Researcher: The target is an HPt domain-containing protein from Oceanospirillaceae.

Target sequence: MIDLDSLNMLKDIMEEEFQPLIELYIRDSDRRFPEMRQALQEGDCESVRMTVHSFKGASSNVCAVELAEQAYSVEKMAIAGDTAHLRGAIDELEQSYLRVRQQLNSLL

Starting nanobody sequence: EVQLVESGGGLVQAGGSLRLSCAASGSKHTILTMGWYRQAPGKQRVVVASISILGKATYSNSVKGRFTISRDNAKNTVYLQMNSLKPEDTAVYYCWLTLSLFREYWGQGTQVTVSS

This is the structural model for those sequences.
Amino acid sequence: MIDLDSLNMLKDIMEEEFQPLIELYIRDSDRRFPEMRQALQEGDCESVRMTVHSFKGASSNVCAVELAEQAYSVEKMAIAGDTAHLRGAIDELEQSYLRVRQQLNSLL
Amino acid sequence: EVQLVESGGGLVQAGGSLRLSCAASGSKHTILTMGWYRQAPGKQRVVVASISILGKATYSNSVKGRFTISRDNAKNTVYLQMNSLKPEDTAVYYCWLTLSLFREYWGQGTQVTVSS
């Protein structure tokens, strides 16, 4: 999901700020997926939308552009109230996020 | 404290061009994403374009092919070259940037008016 060359460039640019940024991104993102699933279980598509919107922005900030694009697709489903497909889309998004998470951790 | 200074807005005829710029000062931290949002009369503020610290640009569908975002990291400045302007592009354009996941800064906005 992230090009390793891009990630190394980000690390070089940010120096000491890289590790705190990545740790914050991971901490917040790990919390967001259970939050989205709980909101969906309660039928609260607006909370799903808000949470995935925040995840999309955070993913863009760490240069995970493809992950952010996938998050936008999930956001559009939440706006439309498409609960039939939303759980599967959240599951797929988390799988993609976990691959990105592993890449980010390898550089800490 | 980060301060954003926007410039380059104004009145232009349809088909014309404008170049917006936004200079950030006062930041002690790396600026991650920079970009532009716009708000047309009676509508919500929406993203126009953004550009990552690595130079990766993203555009809304309504401006792809007509607008180009760029940034100069040495000057902490973001630019929006707007070509082939249409009356529907009329809006207040806001510069925006992020220092960390929790800190965002917004410019005061600059008016762009496109007459037919």

Modeller: Every verdict on binding here comes from assessing the interface of a predicted structure, so both are computed, not measured.

Researcher: The first round makes H29F and L32I in the binder's CDR1, numbering each chain sequentially. How does it fare?

Modeller: It ranks far lower than the starting design, which is kept. Originally H29 hydrogen-bonds to target E17, and L32 rests against target M14, L21 and N61. Phenylalanine cannot make that hydrogen bond, and isoleucine branches closer to the backbone than leucine, which may spoil the fit. The variant has no reliable pose, and either edit could be responsible.

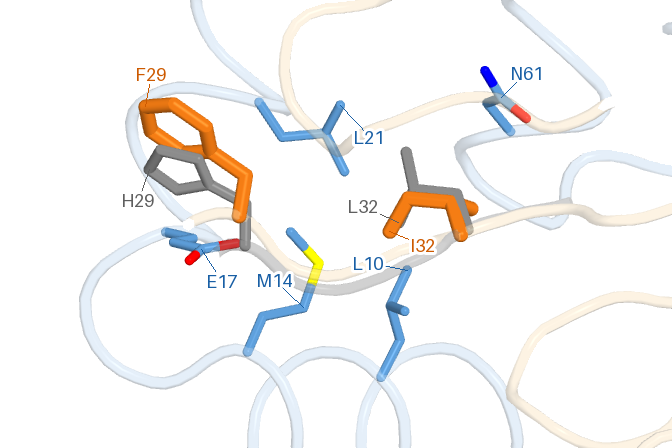
Binder edits L32I and H29F beside target L10, M14, E17, L21 and N61, with old side chains gray, new ones orange and target residues blue. Here and below, any dashes link polar atoms that lie close in one sampled model; the text follows the consensus of the predictions, so the two can differ.

Researcher: What about T30I and L32I in CDR1, with I53M in CDR2?

Modeller: That combination is computed to be strongly unfavorable and is dropped. T30 touches target M14 and hydrogen-bonds to target E17 through both backbone and side chain, while I53 lies against target I13. Isoleucine at 30 removes the hydroxyl, though the new contacts are too uncertain to read. L32I appears in both rounds, which makes it suspect without proving it at fault.

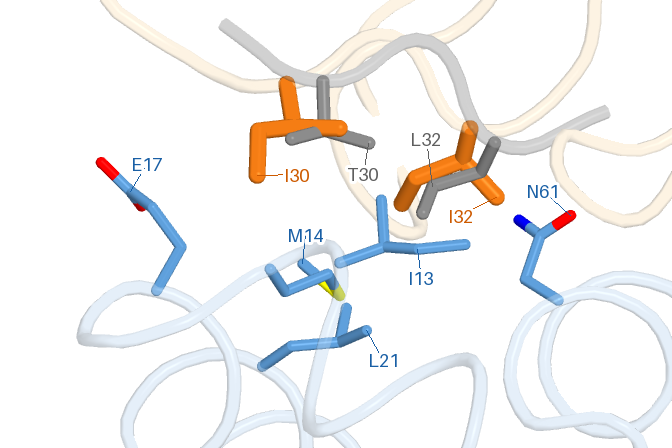
Binder edits T30I and L32I with target I13, M14, E17, L21 and N61.

Researcher: How does T98Y, in CDR3, do?

Modeller: It ranks lower, so the starting design stays. T98 only grazes target N61. Tyrosine is much larger, and with it the binder cannot be placed confidently, so the contacts do not explain the result.

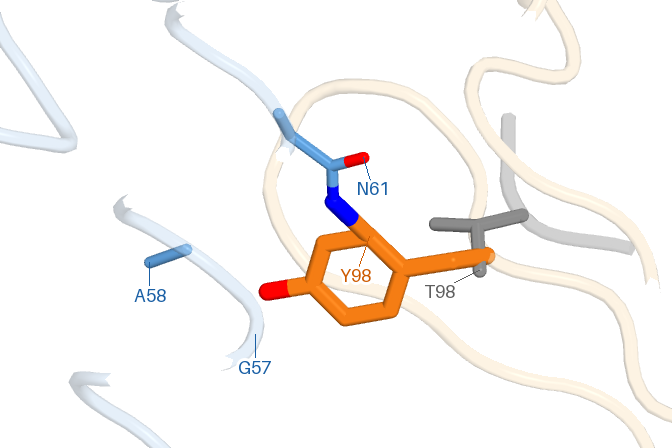
Binder edit T98Y with target G57, A58 and N61.

Researcher: And S52N, in CDR2?

Modeller: This ranks higher and becomes the best design so far. S52 has no consistent contact with the target, whereas N52 sits against target C63. The longer side chain probably spans a gap that serine leaves open.

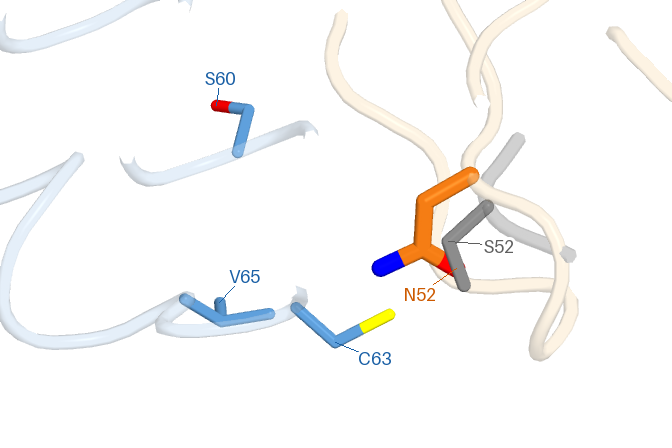
Binder edit S52N with target S60, C63 and V65.

Researcher: The next round edits each binder loop, with L32M, N52G and T98V. What happens?

Modeller: The set is computed to be unfavorable and is not kept. M32 meets the same target residues as leucine, but G52 gives up target C63. T98 hydrogen-bonds to target N61 in the best design so far, and valine, similar in shape but lacking the hydroxyl, only brushes it. Binder L101 also leaves target L21, Y25 and A58, while binder F102 picks up target L21 and N61. Any of the losses could contribute.

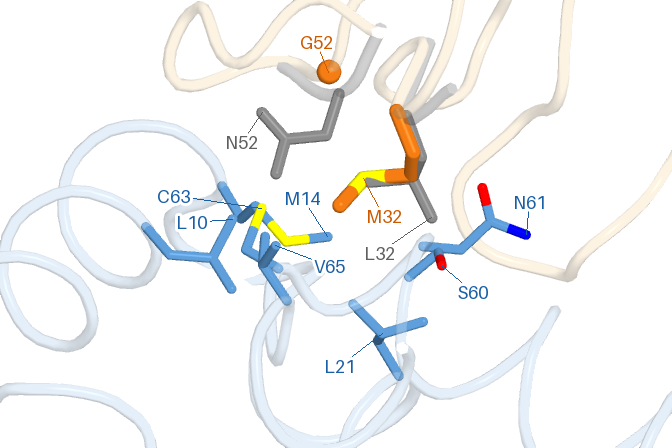
Binder edits L32M and N52G with target L10, M14, L21, S60, N61, C63 and V65.

Researcher: What comes of T30D and T33L in CDR1, together with N52G?

Modeller: The variant ranks far lower and is discarded. No dependable pose emerges, but the old contacts suggest reasons. Aspartate at 30 would put a negative charge beside the acidic target E17, leucine cannot reproduce the hydrogen bond from T33 to target N61, and glycine removes the side chain that reaches target C63.

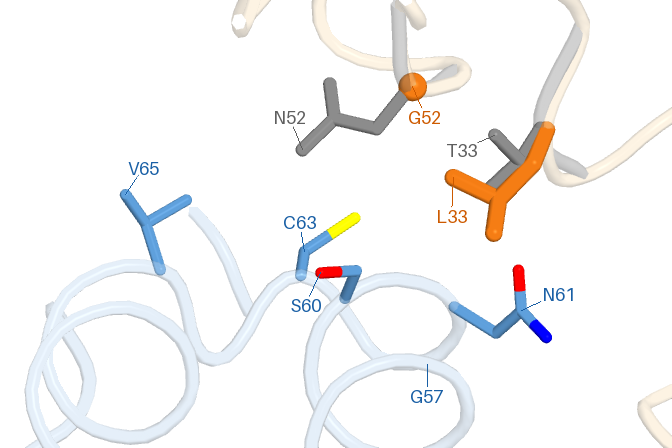
Binder edits T33L and N52G, laid onto the earlier design's pose, with target G57, S60, N61, C63 and V65.

Researcher: How about L54Q in CDR2 with L99N in CDR3?

Modeller: The pair ranks far higher, and both edits join N52 in the best design so far. L54 lies against target S6, M9 and C63. Q54 hydrogen-bonds to both the backbone and side chain of target S6, while resting on target M9 and L10. That seems a good match for a site with polar groups beside hydrophobic ones. Position 99 has no steady contact before or after.

The pose also shifts. Binder F102 gains target L21, Y25 and N61, while binder L32 leaves target L21, and the hydrogen bonds from binder H29 and the T30 backbone to target E17 disappear. This round alone cannot divide the credit between the edits.

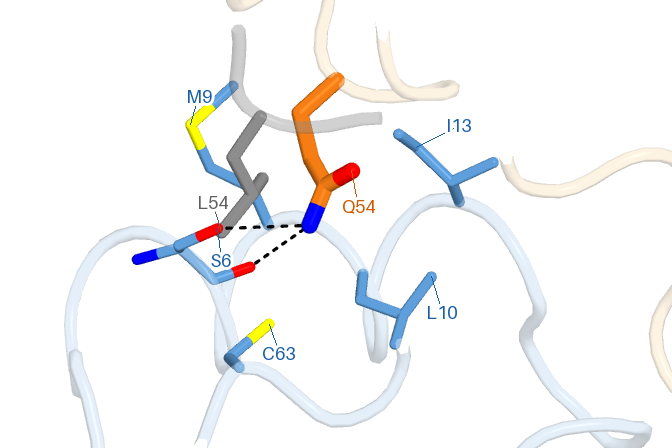
Binder edit L54Q with target S6, M9, L10, I13 and C63.

Researcher: What does F102N do in CDR3?

Modeller: It is computed to be strongly unfavorable, so F102 stays. The ring now covers target L21, L24, Y25, A58, N61 and V62, a largely hydrophobic helical surface. Small, polar asparagine presumably cannot fill that space, and the variant has no trustworthy pose.

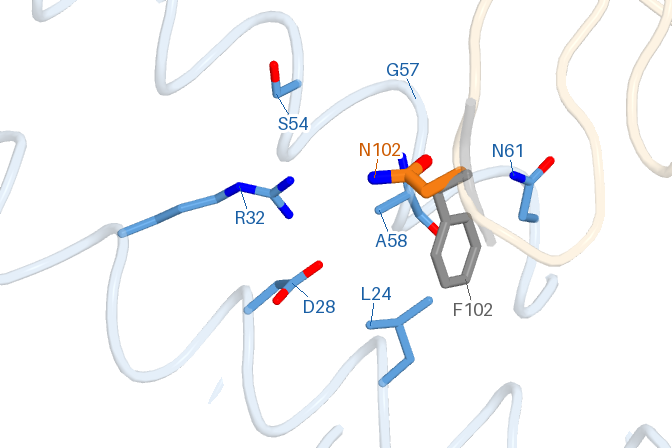
Binder edit F102N with target L24, D28, R32, S54, G57, A58 and N61.

Researcher: And Q54L, which restores leucine while keeping N99?

Modeller: That ranks lower, and Q54 is retained. Leucine returns to target S6, M9 and C63, without the hydrogen bonds or the contact with target L10. Binder F102 loses target V62, although binder L32 regains target L21 and binder S100 hydrogen-bonds to target E17. Because only position 54 changes, glutamine itself earns some credit for the earlier gain.

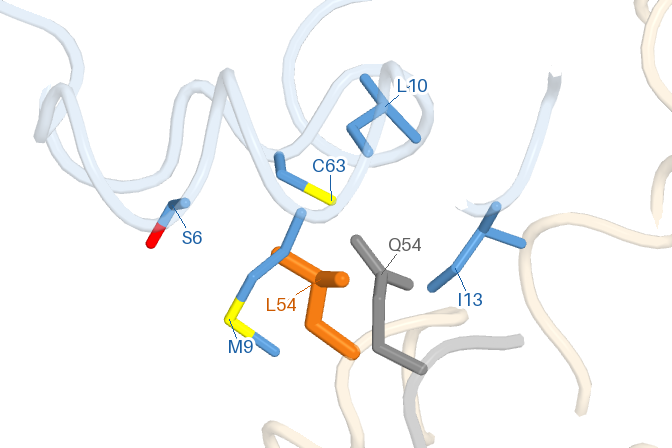
Binder edit Q54L with target S6, M9, L10, I13 and C63.

Researcher: Suppose Q54L comes with its neighbor G55N and with T98Q?

Modeller: Then the design ranks far lower, and none of these is kept. L54 touches only target S6 and M9, and binder F102 again loses target V62. N55, like glycine, has no lasting contact, and Q98 skims target N61 as threonine does. The contacts do little to explain why this falls further than Q54L alone, though glycine may allow a loop shape that asparagine disturbs.

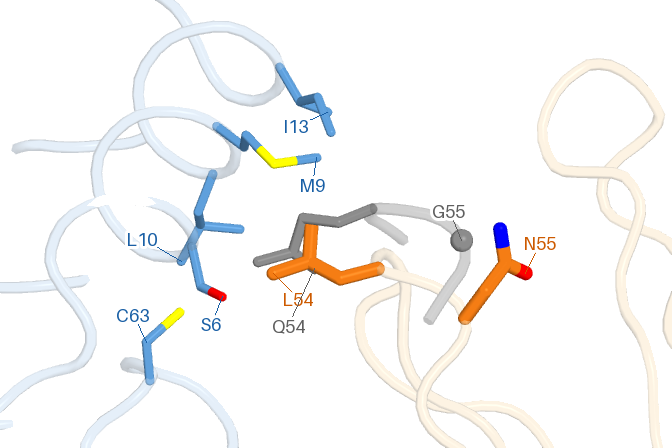
Binder edits Q54L and G55N with target S6, M9, L10, I13 and C63.

Researcher: Where does Q54Y land?

Modeller: It ranks about level, and the best design so far is unchanged. Tyrosine loses the hydrogen bonds but spreads over target S6, M9, L10 and C63, while binder L32 regains target L21. Broader packing may compensate for the missing polar bonds. Both glutamine and tyrosine reach target L10, which leucine does not.

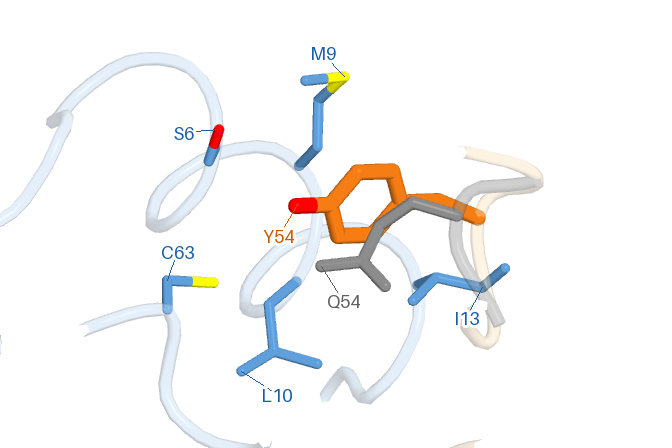
Binder edit Q54Y with target S6, M9, L10, I13 and C63.

Researcher: What is the result of S100G, in CDR3?

Modeller: It ranks far lower, so serine remains. S100 makes only glancing contact with target M14, L21 and L24, and glycine just brushes L21. Binder Q54 loses target L10, while the binder's T30 backbone regains its bond to target E17. These small changes hardly account for so large a drop. One possibility is that glycine loosens the loop carrying F102.

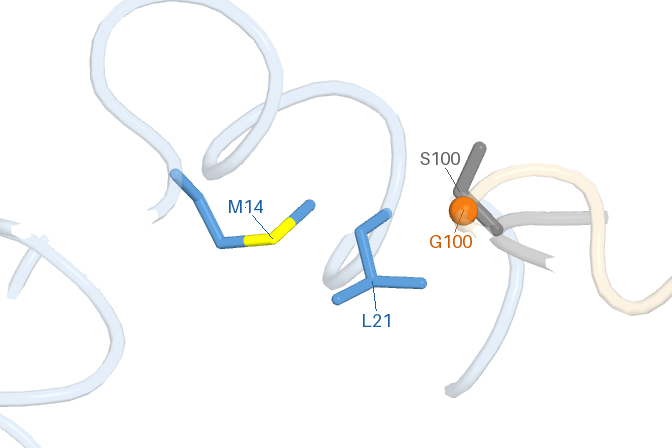
Binder edit S100G with target M14 and L21.

Researcher: Another round combines T30N, S100F and F102S. How does it compare?

Modeller: It is computed to be strongly unfavorable and is set aside. With no reliable pose, the reasons are inferences. Serine at 102 removes the ring from the hydrophobic patch, phenylalanine at 100 adds bulk close to the target, and asparagine at 30 may disturb the contacts with target M14 and E17.

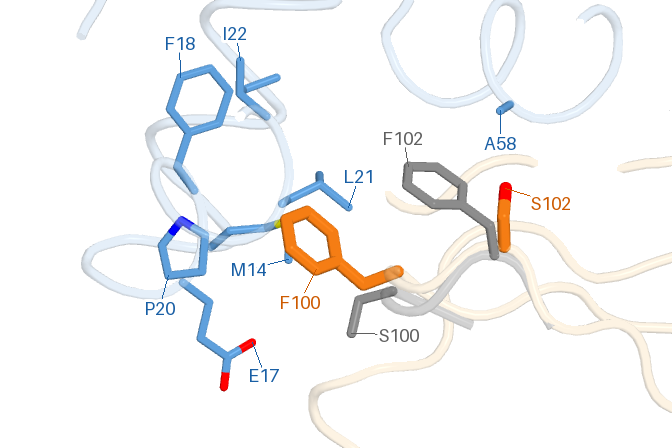
Binder edits F102S and S100F, laid onto the earlier design's pose, with target M14, E17, F18, P20, L21, I22 and A58.

Researcher: And T33W, Q54Y and F102D together?

Modeller: They rank far lower and are not carried forward. The binder's placement is again uncertain. Since Q54Y alone is neutral, suspicion falls on the others: tryptophan replaces the small hydroxyl-bearing residue that bonds to target N61, and aspartate brings a charge to the hydrophobic patch.

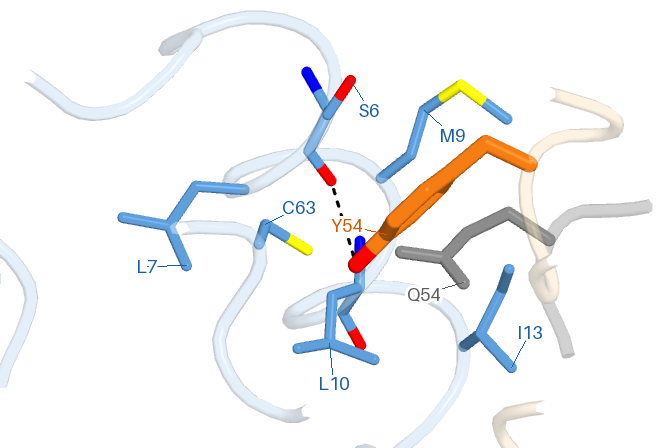
Binder edit Q54Y with target S6, L7, M9, L10, I13 and C63.

Researcher: How does F102I fare?

Modeller: Isoleucine ranks far lower, leaving F102 in place. It only grazes target L21, L24 and N61. Binder Q54 also loses target M9 and L10, while CDR1 recovers its earlier contacts with target E17 and L21. Hydrophobicity alone appears insufficient, and the reach and flat face of the ring probably matter.

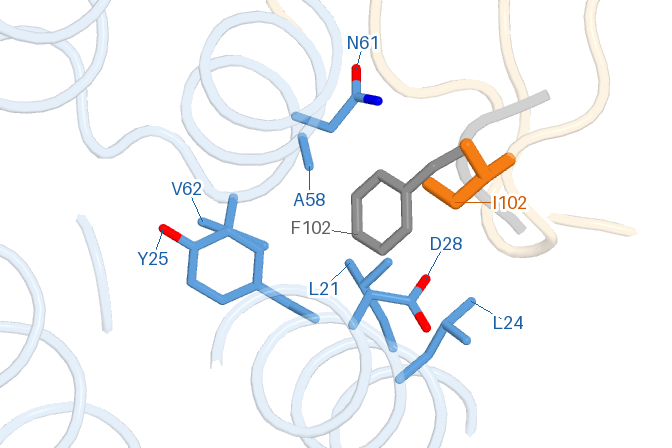
Binder edit F102I with target L21, L24, Y25, D28, A58, N61 and V62.

Researcher: What about Q54E?

Modeller: The edit is computed to be strongly unfavorable, and glutamine stays. E54 keeps a hydrogen bond to the target S6 side chain and touches target M9, but loses the S6 backbone bond and target L10. Binder F102 loses target V62, despite gains elsewhere at target E17, L21 and N61. Glutamate has nearly glutamine's shape, but it lacks the amide's hydrogen-bond donor, and its charge is probably costly beside hydrophobic residues.

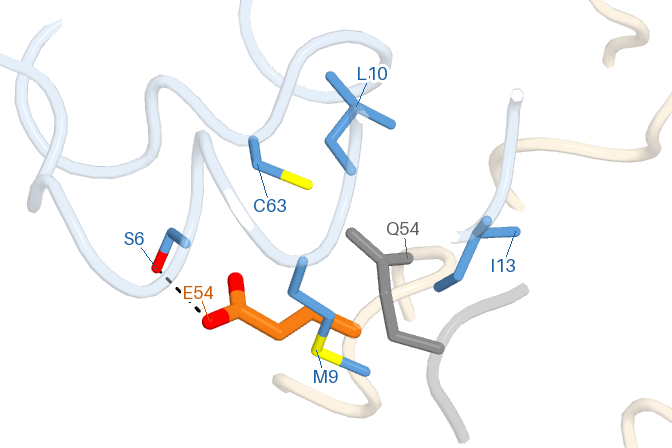
Binder edit Q54E with target S6, M9, L10, I13 and C63.

Researcher: What happens with K56S in CDR2, plus T98Y and E104D in CDR3?

Modeller: This ranks higher, and all three edits are kept. Where T98 only skims target N61, Y98 lies against target G57, A58 and N61 and hydrogen-bonds to the A58 backbone. Small glycine and alanine residues plausibly leave room for a ring against the helix. Binder F102 gives up target N61, S56 loses lysine's faint contact with target D3, and position 104 has no steady contact either way.

Y98 makes the visible gains, but T98Y alone ranks lower in the starting design. Its value may depend on the shifted pose or on the other edits, so it cannot take sole credit.

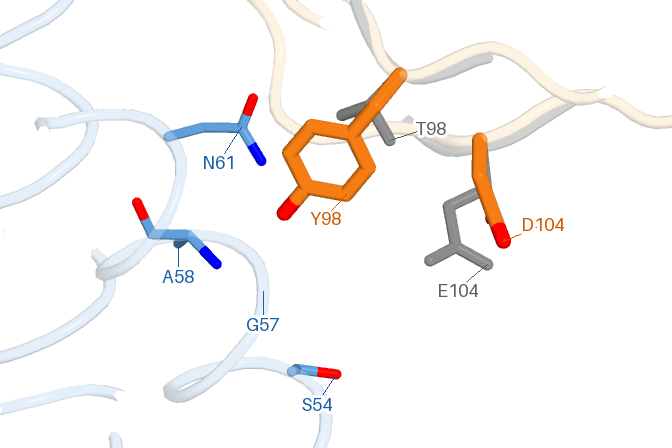
Binder edits T98Y and E104D with target S54, G57, A58 and N61.

Researcher: Which design is best overall?

Modeller: The one carrying S52N, L54Q, K56S, T98Y, L99N and E104D. It ranks far higher than the start, and its interface is predicted with confidence.

Final sequence: EVQLVESGGGLVQAGGSLRLSCAASGSKHTILTMGWYRQAPGKQRVVVASINIQGSATYSNSVKGRFTISRDNAKNTVYLQMNSLKPEDTAVYYCWLYNSLFRDYWGQGTQVTVSS

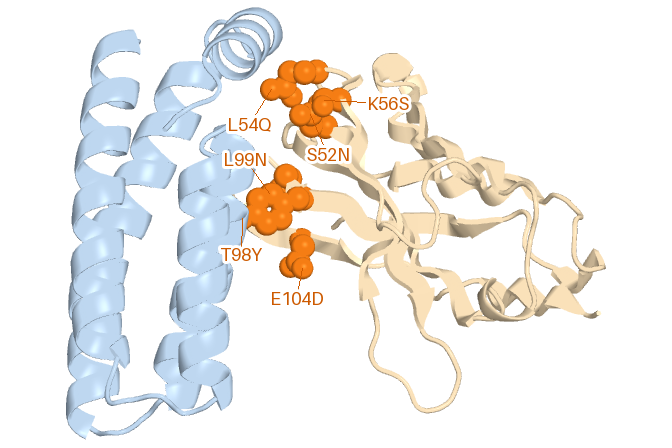
The whole final complex, with the target pale blue, the binder pale orange and side chains that differ from the start as orange spheres.

Researcher: So what does this target want from a binder?

Modeller: The predictions favor phenylalanine at binder position 102, covering target L21, L24, Y25, A58 and V62. At binder 54 they favor an uncharged side chain that reaches target M9 and L10: glutamine, which also hydrogen-bonds to target S6, or tyrosine, which does about as well. Asparagine is preferred to serine at binder 52. Tyrosine at binder 98 fits over target G57 and A58, though only in company with the other retained edits among the designs tried.

Around these, the modelled interface keeps binder T30 and L32 on target M14, binder I53 on target I13, and a hydrogen bond from binder T33 to target N61. Those positions change only in combined edits, so their individual needs are less certain.

The predictions disfavor smaller or polar replacements for binder F102, glutamate or leucine in place of Q54, glycine at 100, and combinations that disturb the hydroxyls and leucine of CDR1.